# Side-chain requirements for an antibody against a Borreliella garinii DUF276 protein

The site examined on the DUF276 domain-containing protein of Borreliella garinii posed a problem of mixed chemistry. Its largely helical surface exposed isoleucine, leucine and proline among lysine, arginine and acidic residues, then ran through a loop into a short strand. A binder had to cover the nonpolar surface while accommodating the charges and backbone groups around it.

The target sequence was: MKKTYKFSLGKKKYAYLKAIYKTEAKDAIYKEIDTQIRDIYNKILTEKYIEMGTSLRYQDFLAPVSIIRGIKELRIGTCIKSDDTKKITELSESEFTFNKDENTKENEIIIFDTKKRLLINRE

The starting antibody Fv was: VH: EVQLVESGPGLVKPSETLSLTCTVSRFSSKFDFWTWIRQPPGKGLEWIGGIFLAGFTLYSSWAKSRVTISVDTSKNQFSLKLSSVTAADTAVYYCARLKIPGIGGPPSIDLWGQGTLVTVSS VL: DIQMTQSPSSLSASVGDRVTITCQSIKSISEIFVGWYQQKPGKAPKLLIYENNILHSGVPSRFSGSGSGTDFTLTISSLQPEDFATYYCAGQDSLSVPTTFGQGTKVEIK

Modelled complex:
């Protein structure tokens, strides 16, 4: 009720997220790594990023992902849009910032969708 | 330097919840993993689980059904709750820091609290 | 979950002796994920060795670690009276369990 009223008054922003990693792991392990990265994003986003005005801190994801066995390098990409009309595959890499925080105004809420707007790539 | 102190009741009745708090002198890195380890009397070390400051938790296989670990950065504390305790849960409980030196880097537990004995007895 | 098995469970040795403690994982693991811990009676454990063979700050050079695959070794080249303790190996088991301890080896000074 109070949260619904705040969303009606606040400005929605839409996050497109990338996790780009390098590994020497074999093919069977890649699916496991991707699944664990997605699980980490889901847990953090549903538990920490629910309040209006919460800025997106890239190390919130970088630190837990760093415990995954086999990852050698990791970049956390973000792109914040005013609408969600584009698919993540339609965005160029130059539209993303990597390993940087995204500041949010107190009247803004970032909307996440890890199924449609989270891309996990192996390099 | 960073110090860790465990606190909580030393005696818990069977079927109740064991609740401990670790006070940390400071949280300085999001890459640190704040963990709980226990040692039953006369036995070895058993990893329970841990938490990143971002709220992401990991638990040992046996702990998933009974353990909740949480963190309160405003109080410089993280906590352990272990439900439905039995005599087998009697142990010295340590809070500790597991350090991750870099992305995909090997963890090590470089800081330990002094431990607190929790006895489960009717 | 990875299983770490230490041997022996206990040993007695004289000051000056060379002491060897072994740790075996159920499956092959990268040695950089192996660590060793020392615990004196009534005290919390302390990190001795991380990444298989790197001494933690302040640890005497008489301690060394080695091994690969499934077999890892802690060696004390010349046992000192202050080395009376229980020693634990630790390894990373899976992506969901960052540390698994061996059952410990108690070293007693004769």

All structures and binding effects here were predicted by a model, and experiments might show otherwise. Residues were numbered sequentially along each chain, without an antibody numbering scheme. Each variant was built on, and compared with, the best design so far, called the working design.

## 1. Heavy-chain L53F

The heavy-chain edit L53F, in CDR-H2, was expected to hurt binding. Leu53 had only grazed target Lys48, and the larger phenylalanine found no lasting partner. So small a change in contacts did not explain the penalty, and leucine was retained.

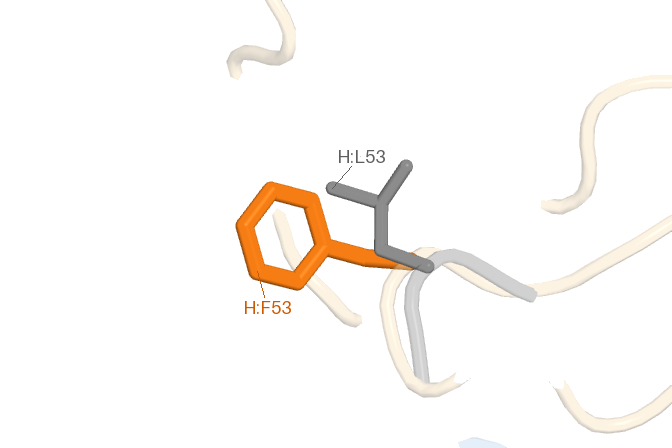
Heavy-chain L53F, with the old side chain in gray and the new in orange; target residues, blue in these close-ups, are too distant to appear here. Only one of the repeated predictions is pictured each time, with dashes for its possible hydrogen bonds; the discussion ignores those that don't recur across predictions.

## 2. Heavy-chain A54V

At the next position, heavy-chain A54V was expected to help. Ala54 had rested against target Ile44 and Asp60; valine kept both and also reached Lys48 and Pro64. Its additional methyl groups probably filled space between the helices. Elsewhere, heavy-chain Lys30 lost an unfavorable proximity to target Lys48, while heavy-chain Phe56 lost contact with target Ile44. This variant became the working design.

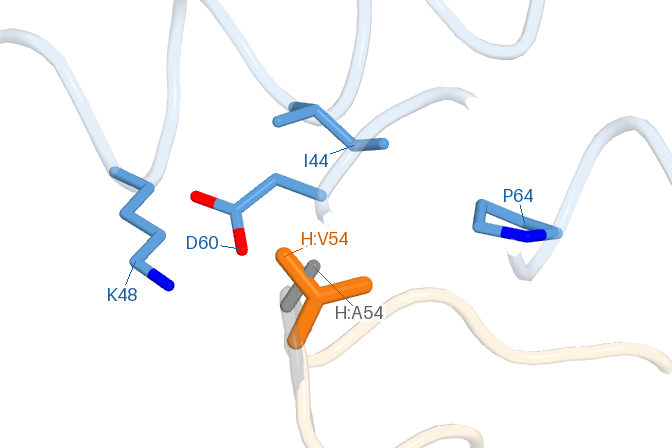
Heavy-chain A54V with target Ile44, Lys48, Asp60 and Pro64.

## 3. Heavy-chain F31T/F56S

Heavy-chain F31T/F56S was expected to hurt binding severely, and the variant could not be placed reliably on the target. Phe31 in CDR-H1 had covered target Leu62 and Ala63, while Phe56 in CDR-H2 had lain against Ile40, Lys43 and Pro64. Small hydroxyl-bearing side chains presumably could not replace that broad nonpolar coverage, although the loss could not be apportioned between the edits. Both rings stayed.

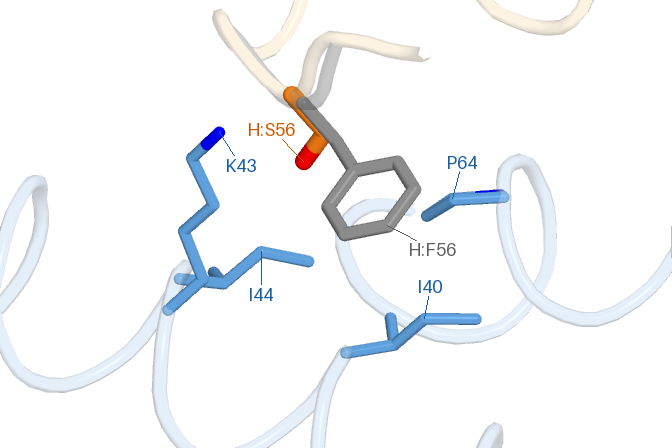
Heavy-chain F56S, with the variant laid onto the earlier design's pose, beside target Ile40, Lys43, Ile44 and Pro64.

## 4. Heavy-chain I109L

With heavy-chain I109L, in CDR-H3, predicted binding was essentially unchanged. Neither isomer made sustained contact with the target. Light-chain Gln92 exchanged a hydrogen bond to target Arg69 for one to the backbone of Ile67, with no evident net benefit, and the edit was not adopted.

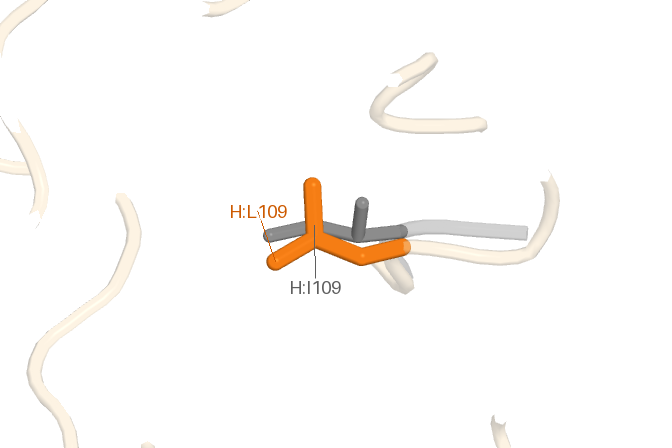
Heavy-chain I109L, with no target residue near enough to be drawn.

## 5. Heavy-chain T57W

Heavy-chain T57W, in CDR-H2, was expected to hurt. Threonine had formed a hydrogen bond with target Lys43, whereas tryptophan merely lay against that residue. An indole cannot accept a hydrogen bond as a hydroxyl does, so its extra surface was probably poor compensation. Thr57 was kept.

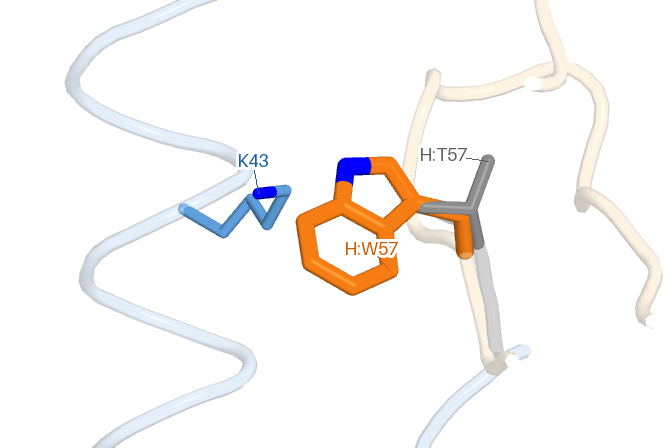
Heavy-chain T57W beside target Lys43.

## 6. Heavy-chain L58F/I100N

The heavy-chain pair L58F/I100N was expected to hurt greatly, leaving no trustworthy model of the complex. Leu58 in CDR-H2 and Ile100 in CDR-H3 had both touched target Ile67. A rigid ring may have crowded this hydrophobic residue, or a polar amide may have suited it badly, but the variant did not distinguish these possibilities. Neither edit was carried forward.

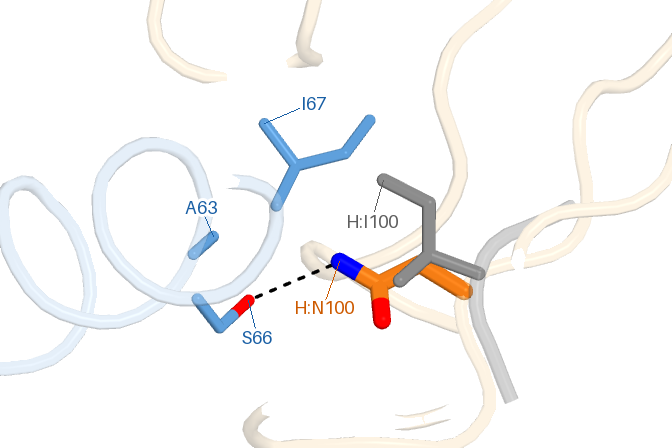
Heavy-chain I100N with target Ala63, Ser66 and Ile67.

## 7. Heavy-chain K30M and light-chain I29T

Together, heavy-chain K30M and light-chain I29T were expected to help. Methionine in CDR-H1 preserved the contact of Lys30 with target Gln59 but gave up its salt bridge to Asp60. Light-chain position 29, in CDR-L1, had no stable target contact before or after.

Elsewhere, heavy-chain Phe56 regained target Ile44, heavy-chain Pro107 met target Arg69, and heavy-chain Val54 replaced its packing against target Lys48 with a hydrogen bond from its backbone. Heavy-chain Leu58 lost target Ile67, and light-chain Gln92 lost its bond to target Arg69. The salt bridge thus appeared dispensable, perhaps because exposed ion pairs compete with water, though neither edit could be credited alone. Both entered the working design.

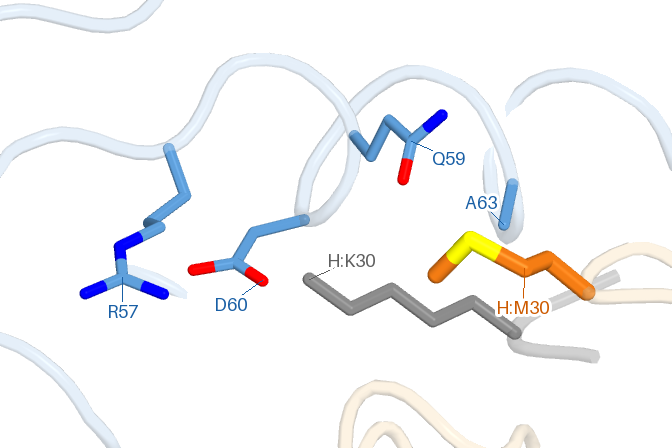
Heavy-chain K30M with target Arg57, Gln59, Asp60 and Ala63.

## 8. Heavy-chain V54T/G102K

Heavy-chain V54T/G102K was expected to hurt. Threonine, similar to valine in shape but more polar, maintained the interactions with target Lys48 and Asp60 but lost Pro64. In CDR-H3, Lys102 only brushed target Ser66, as glycine had. Target Arg69 also lost its contact with heavy-chain Pro107 and its salt bridge with light-chain Glu51. Either poorer nonpolar packing or a disturbed loop could have been responsible, and the variant was set aside.

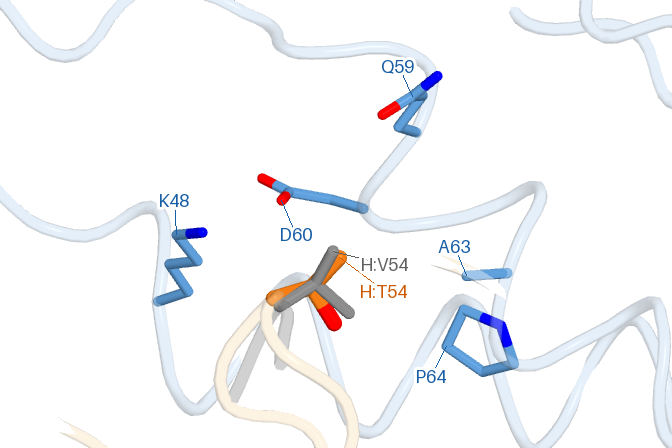
Heavy-chain V54T with target Lys48, Gln59, Asp60, Ala63 and Pro64.

## 9. Heavy-chain P107T and light-chain S94Y

Combining heavy-chain P107T with light-chain S94Y was expected to make little difference. Tyr94 in CDR-L3 kept the serine's packing and backbone hydrogen bond with target Arg69 and extended to target Ile29; light-chain Gln92 also came against Arg69. However, Thr107 in CDR-H3 scarcely reached that arginine, and heavy-chain Gly104 lost its backbone bond with target Ser66. Gains and losses may have cancelled, and the working design stood.

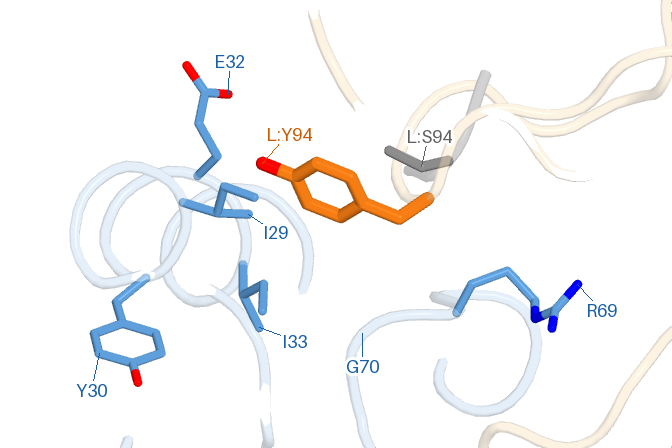
Light-chain S94Y with target Ile29, Tyr30, Glu32, Ile33, Arg69 and Gly70.

## 10. Heavy-chain V54Q

Made alone, heavy-chain V54Q was expected to hurt. Glutamine still touched target Asp60 and Pro64 and formed a hydrogen bond to the Asp60 backbone, but the bond to Lys48 disappeared. So did the backbone bond between light-chain Ser94 and target Arg69. Considered with alanine and threonine, this result suggested that the position favored a compact, nonpolar side chain large enough to fill the space. Valine remained.

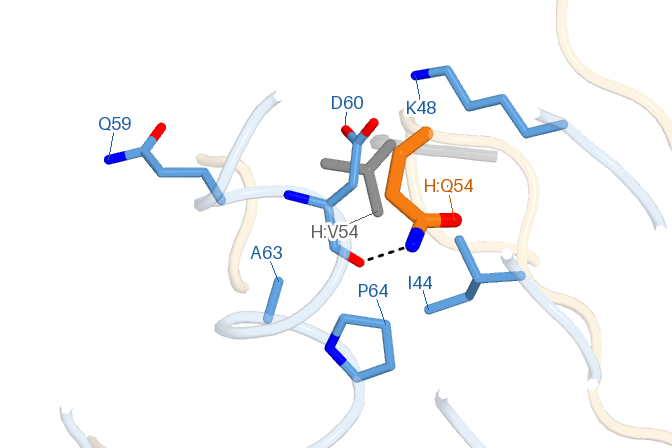
Heavy-chain V54Q with target Ile44, Lys48, Gln59, Asp60, Ala63 and Pro64.

## 11. Heavy-chain P107R

The heavy-chain edit P107R was expected to help. Like proline, arginine lay against target Arg69, but it also donated a hydrogen bond to the backbone of Ile67. Light-chain Leu95 gained a bond from its backbone to target Gln36. Carbonyls at the end of a helix are good acceptors, and reaching one, which neither proline nor threonine had done, may have outweighed bringing two positive charges together. Arg107 joined the working design.

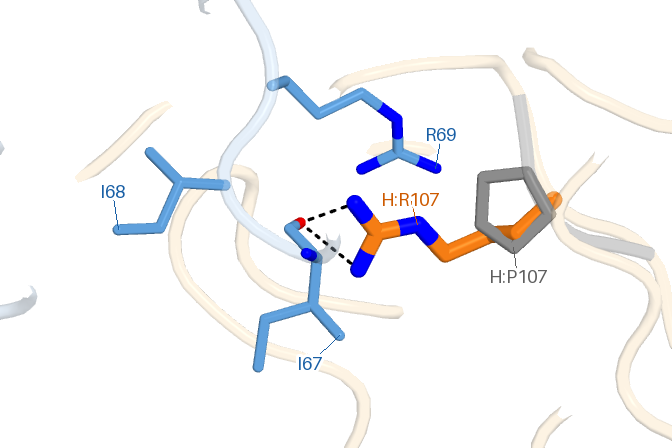
Heavy-chain P107R with target Ile67, Ile68 and Arg69.

## 12. Light-chain F33H

Light-chain F33H, in CDR-L1, was expected neither to help nor to hurt. Histidine lay against target Arg69 as phenylalanine had, and light-chain Asp93 gained a backbone hydrogen bond to the same residue. Either flat ring seemed adequate beside the arginine, and Phe33 was left in place.

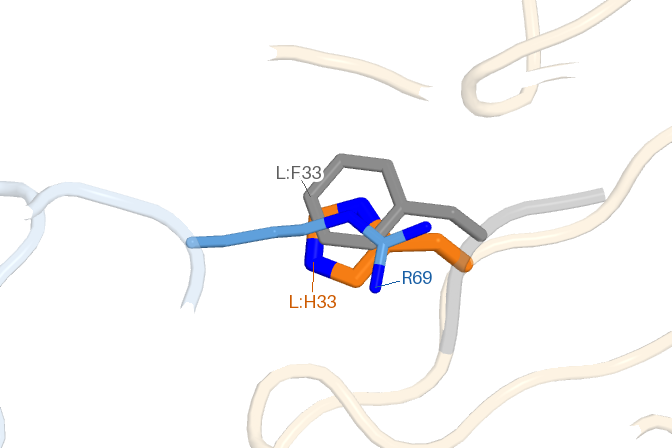
Light-chain F33H beside target Arg69.

## 13. Heavy-chain I103Y and light-chain P98V

Heavy-chain I103Y with light-chain P98V was expected to help. Ile103 in CDR-H3 had contacted target Ser66, Ile71 and Leu74. Tyrosine retained these, extended to Leu62, Val65 and Lys72, and formed a hydrogen bond to the Leu62 backbone. Heavy-chain Gly104 switched its backbone partner from target Ser66 to Ile71, heavy-chain Arg107 gained a bond to the Ser66 backbone, and heavy-chain Met30 drew away from target Gln59.

Light-chain position 98, in CDR-L3, made no persistent contact as proline or valine. The tyrosine, spanning helix and strand, was therefore the likelier contributor, but an indirect effect of Val98 could not be excluded. Both edits were carried forward.

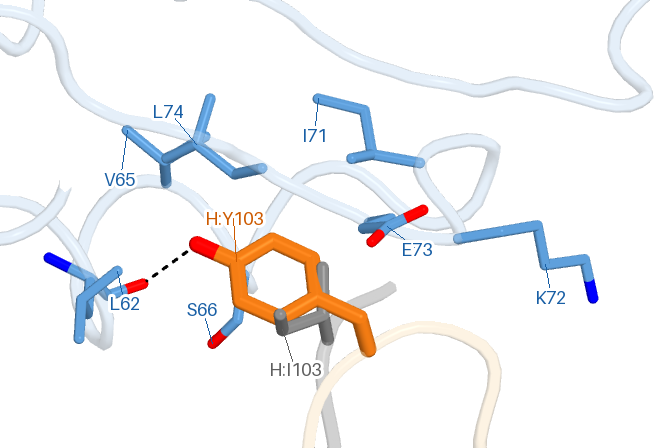
Heavy-chain I103Y with target Leu62, Val65, Ser66, Ile71, Lys72, Glu73 and Leu74.

## 14. Heavy-chain M30V and light-chain S96L

Heavy-chain M30V paired with light-chain S96L was expected to hurt. Met30 had made marginal contact with target Gln59, Leu62 and Ala63, of which valine kept only Ala63. In CDR-L3, Ser96 had skimmed target Ile67; leucine also approached Gln36, and neighboring light-chain Leu95 lost its hydrogen bond to that glutamine. Either edit might have contributed, and neither was retained.

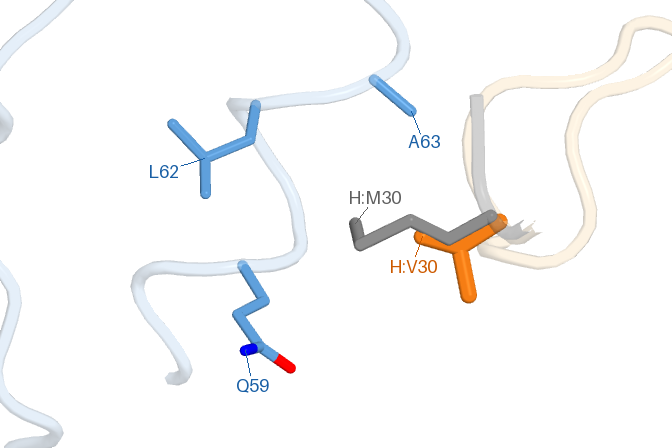
Heavy-chain M30V with target Gln59, Leu62 and Ala63.

## 15. Light-chain S96R

On its own, light-chain S96R was also expected to hurt. Arginine kept the serine's faint contact with target Ile67 and edged toward Gln36. Light-chain Leu95 again lost its bond to Gln36, and heavy-chain Gly104 lost its bond with target Ile71. The same loss at Leu95 with both leucine and arginine suggested that bulk at position 96 disturbed the loop, regardless of charge. Serine was kept.

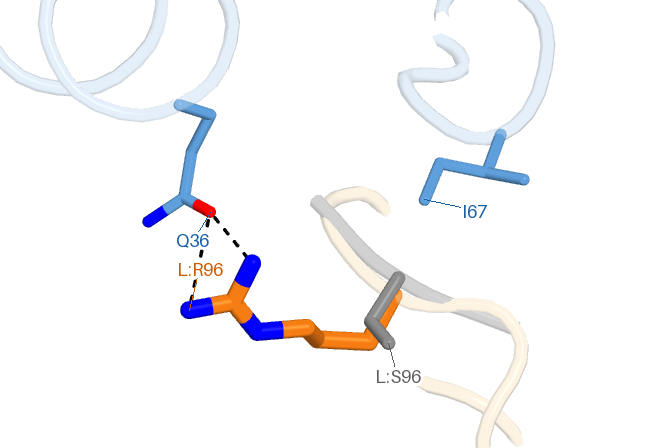
Light-chain S96R with target Gln36 and Ile67.

## The resulting design and the demands of the site

The best design overall was variant 13, carrying heavy-chain K30M/A54V/I103Y/P107R and light-chain I29T/P98V. It was expected to bind far better than the starting antibody, and its interface was modelled with confidence.

Its sequence was: VH: EVQLVESGPGLVKPSETLSLTCTVSRFSSMFDFWTWIRQPPGKGLEWIGGIFLVGFTLYSSWAKSRVTISVDTSKNQFSLKLSSVTAADTAVYYCARLKIPGYGGPRSIDLWGQGTLVTVSS VL: DIQMTQSPSSLSASVGDRVTITCQSIKSTSEIFVGWYQQKPGKAPKLLIYENNILHSGVPSRFSGSGSGTDFTLTISSLQPEDFATYYCAGQDSLSVVTTFGQGTKVEIK

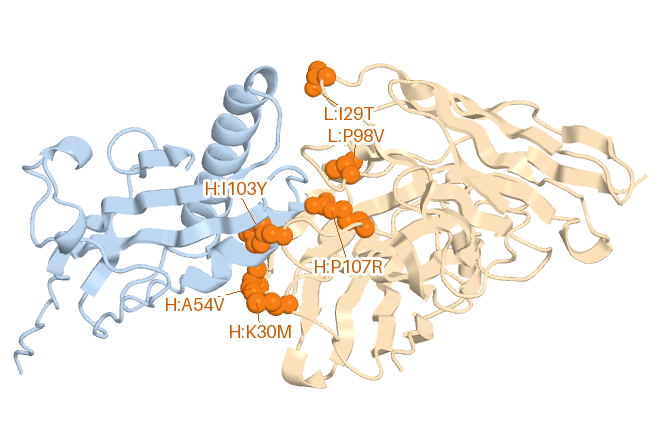
The final complex, with the target in pale blue, the binder in pale orange and side chains differing from the start as orange spheres.

The predictions favored nonpolar coverage of the target helices, supplied by heavy-chain Phe31, Phe52 and Phe56 across target Ile40, Ile44, Leu62, Ala63, Pro64 and Ile67, with a compact valine at heavy-chain position 54. Between helix and strand, they appeared to favor an aromatic hydrogen-bond donor at heavy-chain position 103, and near the target Ser66 and Ile67 carbonyls, a long donor at heavy-chain position 107. Target Arg69 was met by light-chain residues: a ring at position 33, acidic Glu51, Gln92 and the Ser94 backbone. Light-chain Leu95 covered target Glu32 and Ile33 and bonded to Gln36.

The predictions disfavored polar replacements at heavy-chain position 54, aromatic ones at heavy-chain positions 53 and 57, and bulk at light-chain position 96. The changes most strongly disfavored were removing the heavy-chain Phe31 and Phe56 rings together and jointly replacing heavy-chain Leu58 and Ile100, the aliphatic residues that had flanked target Ile67.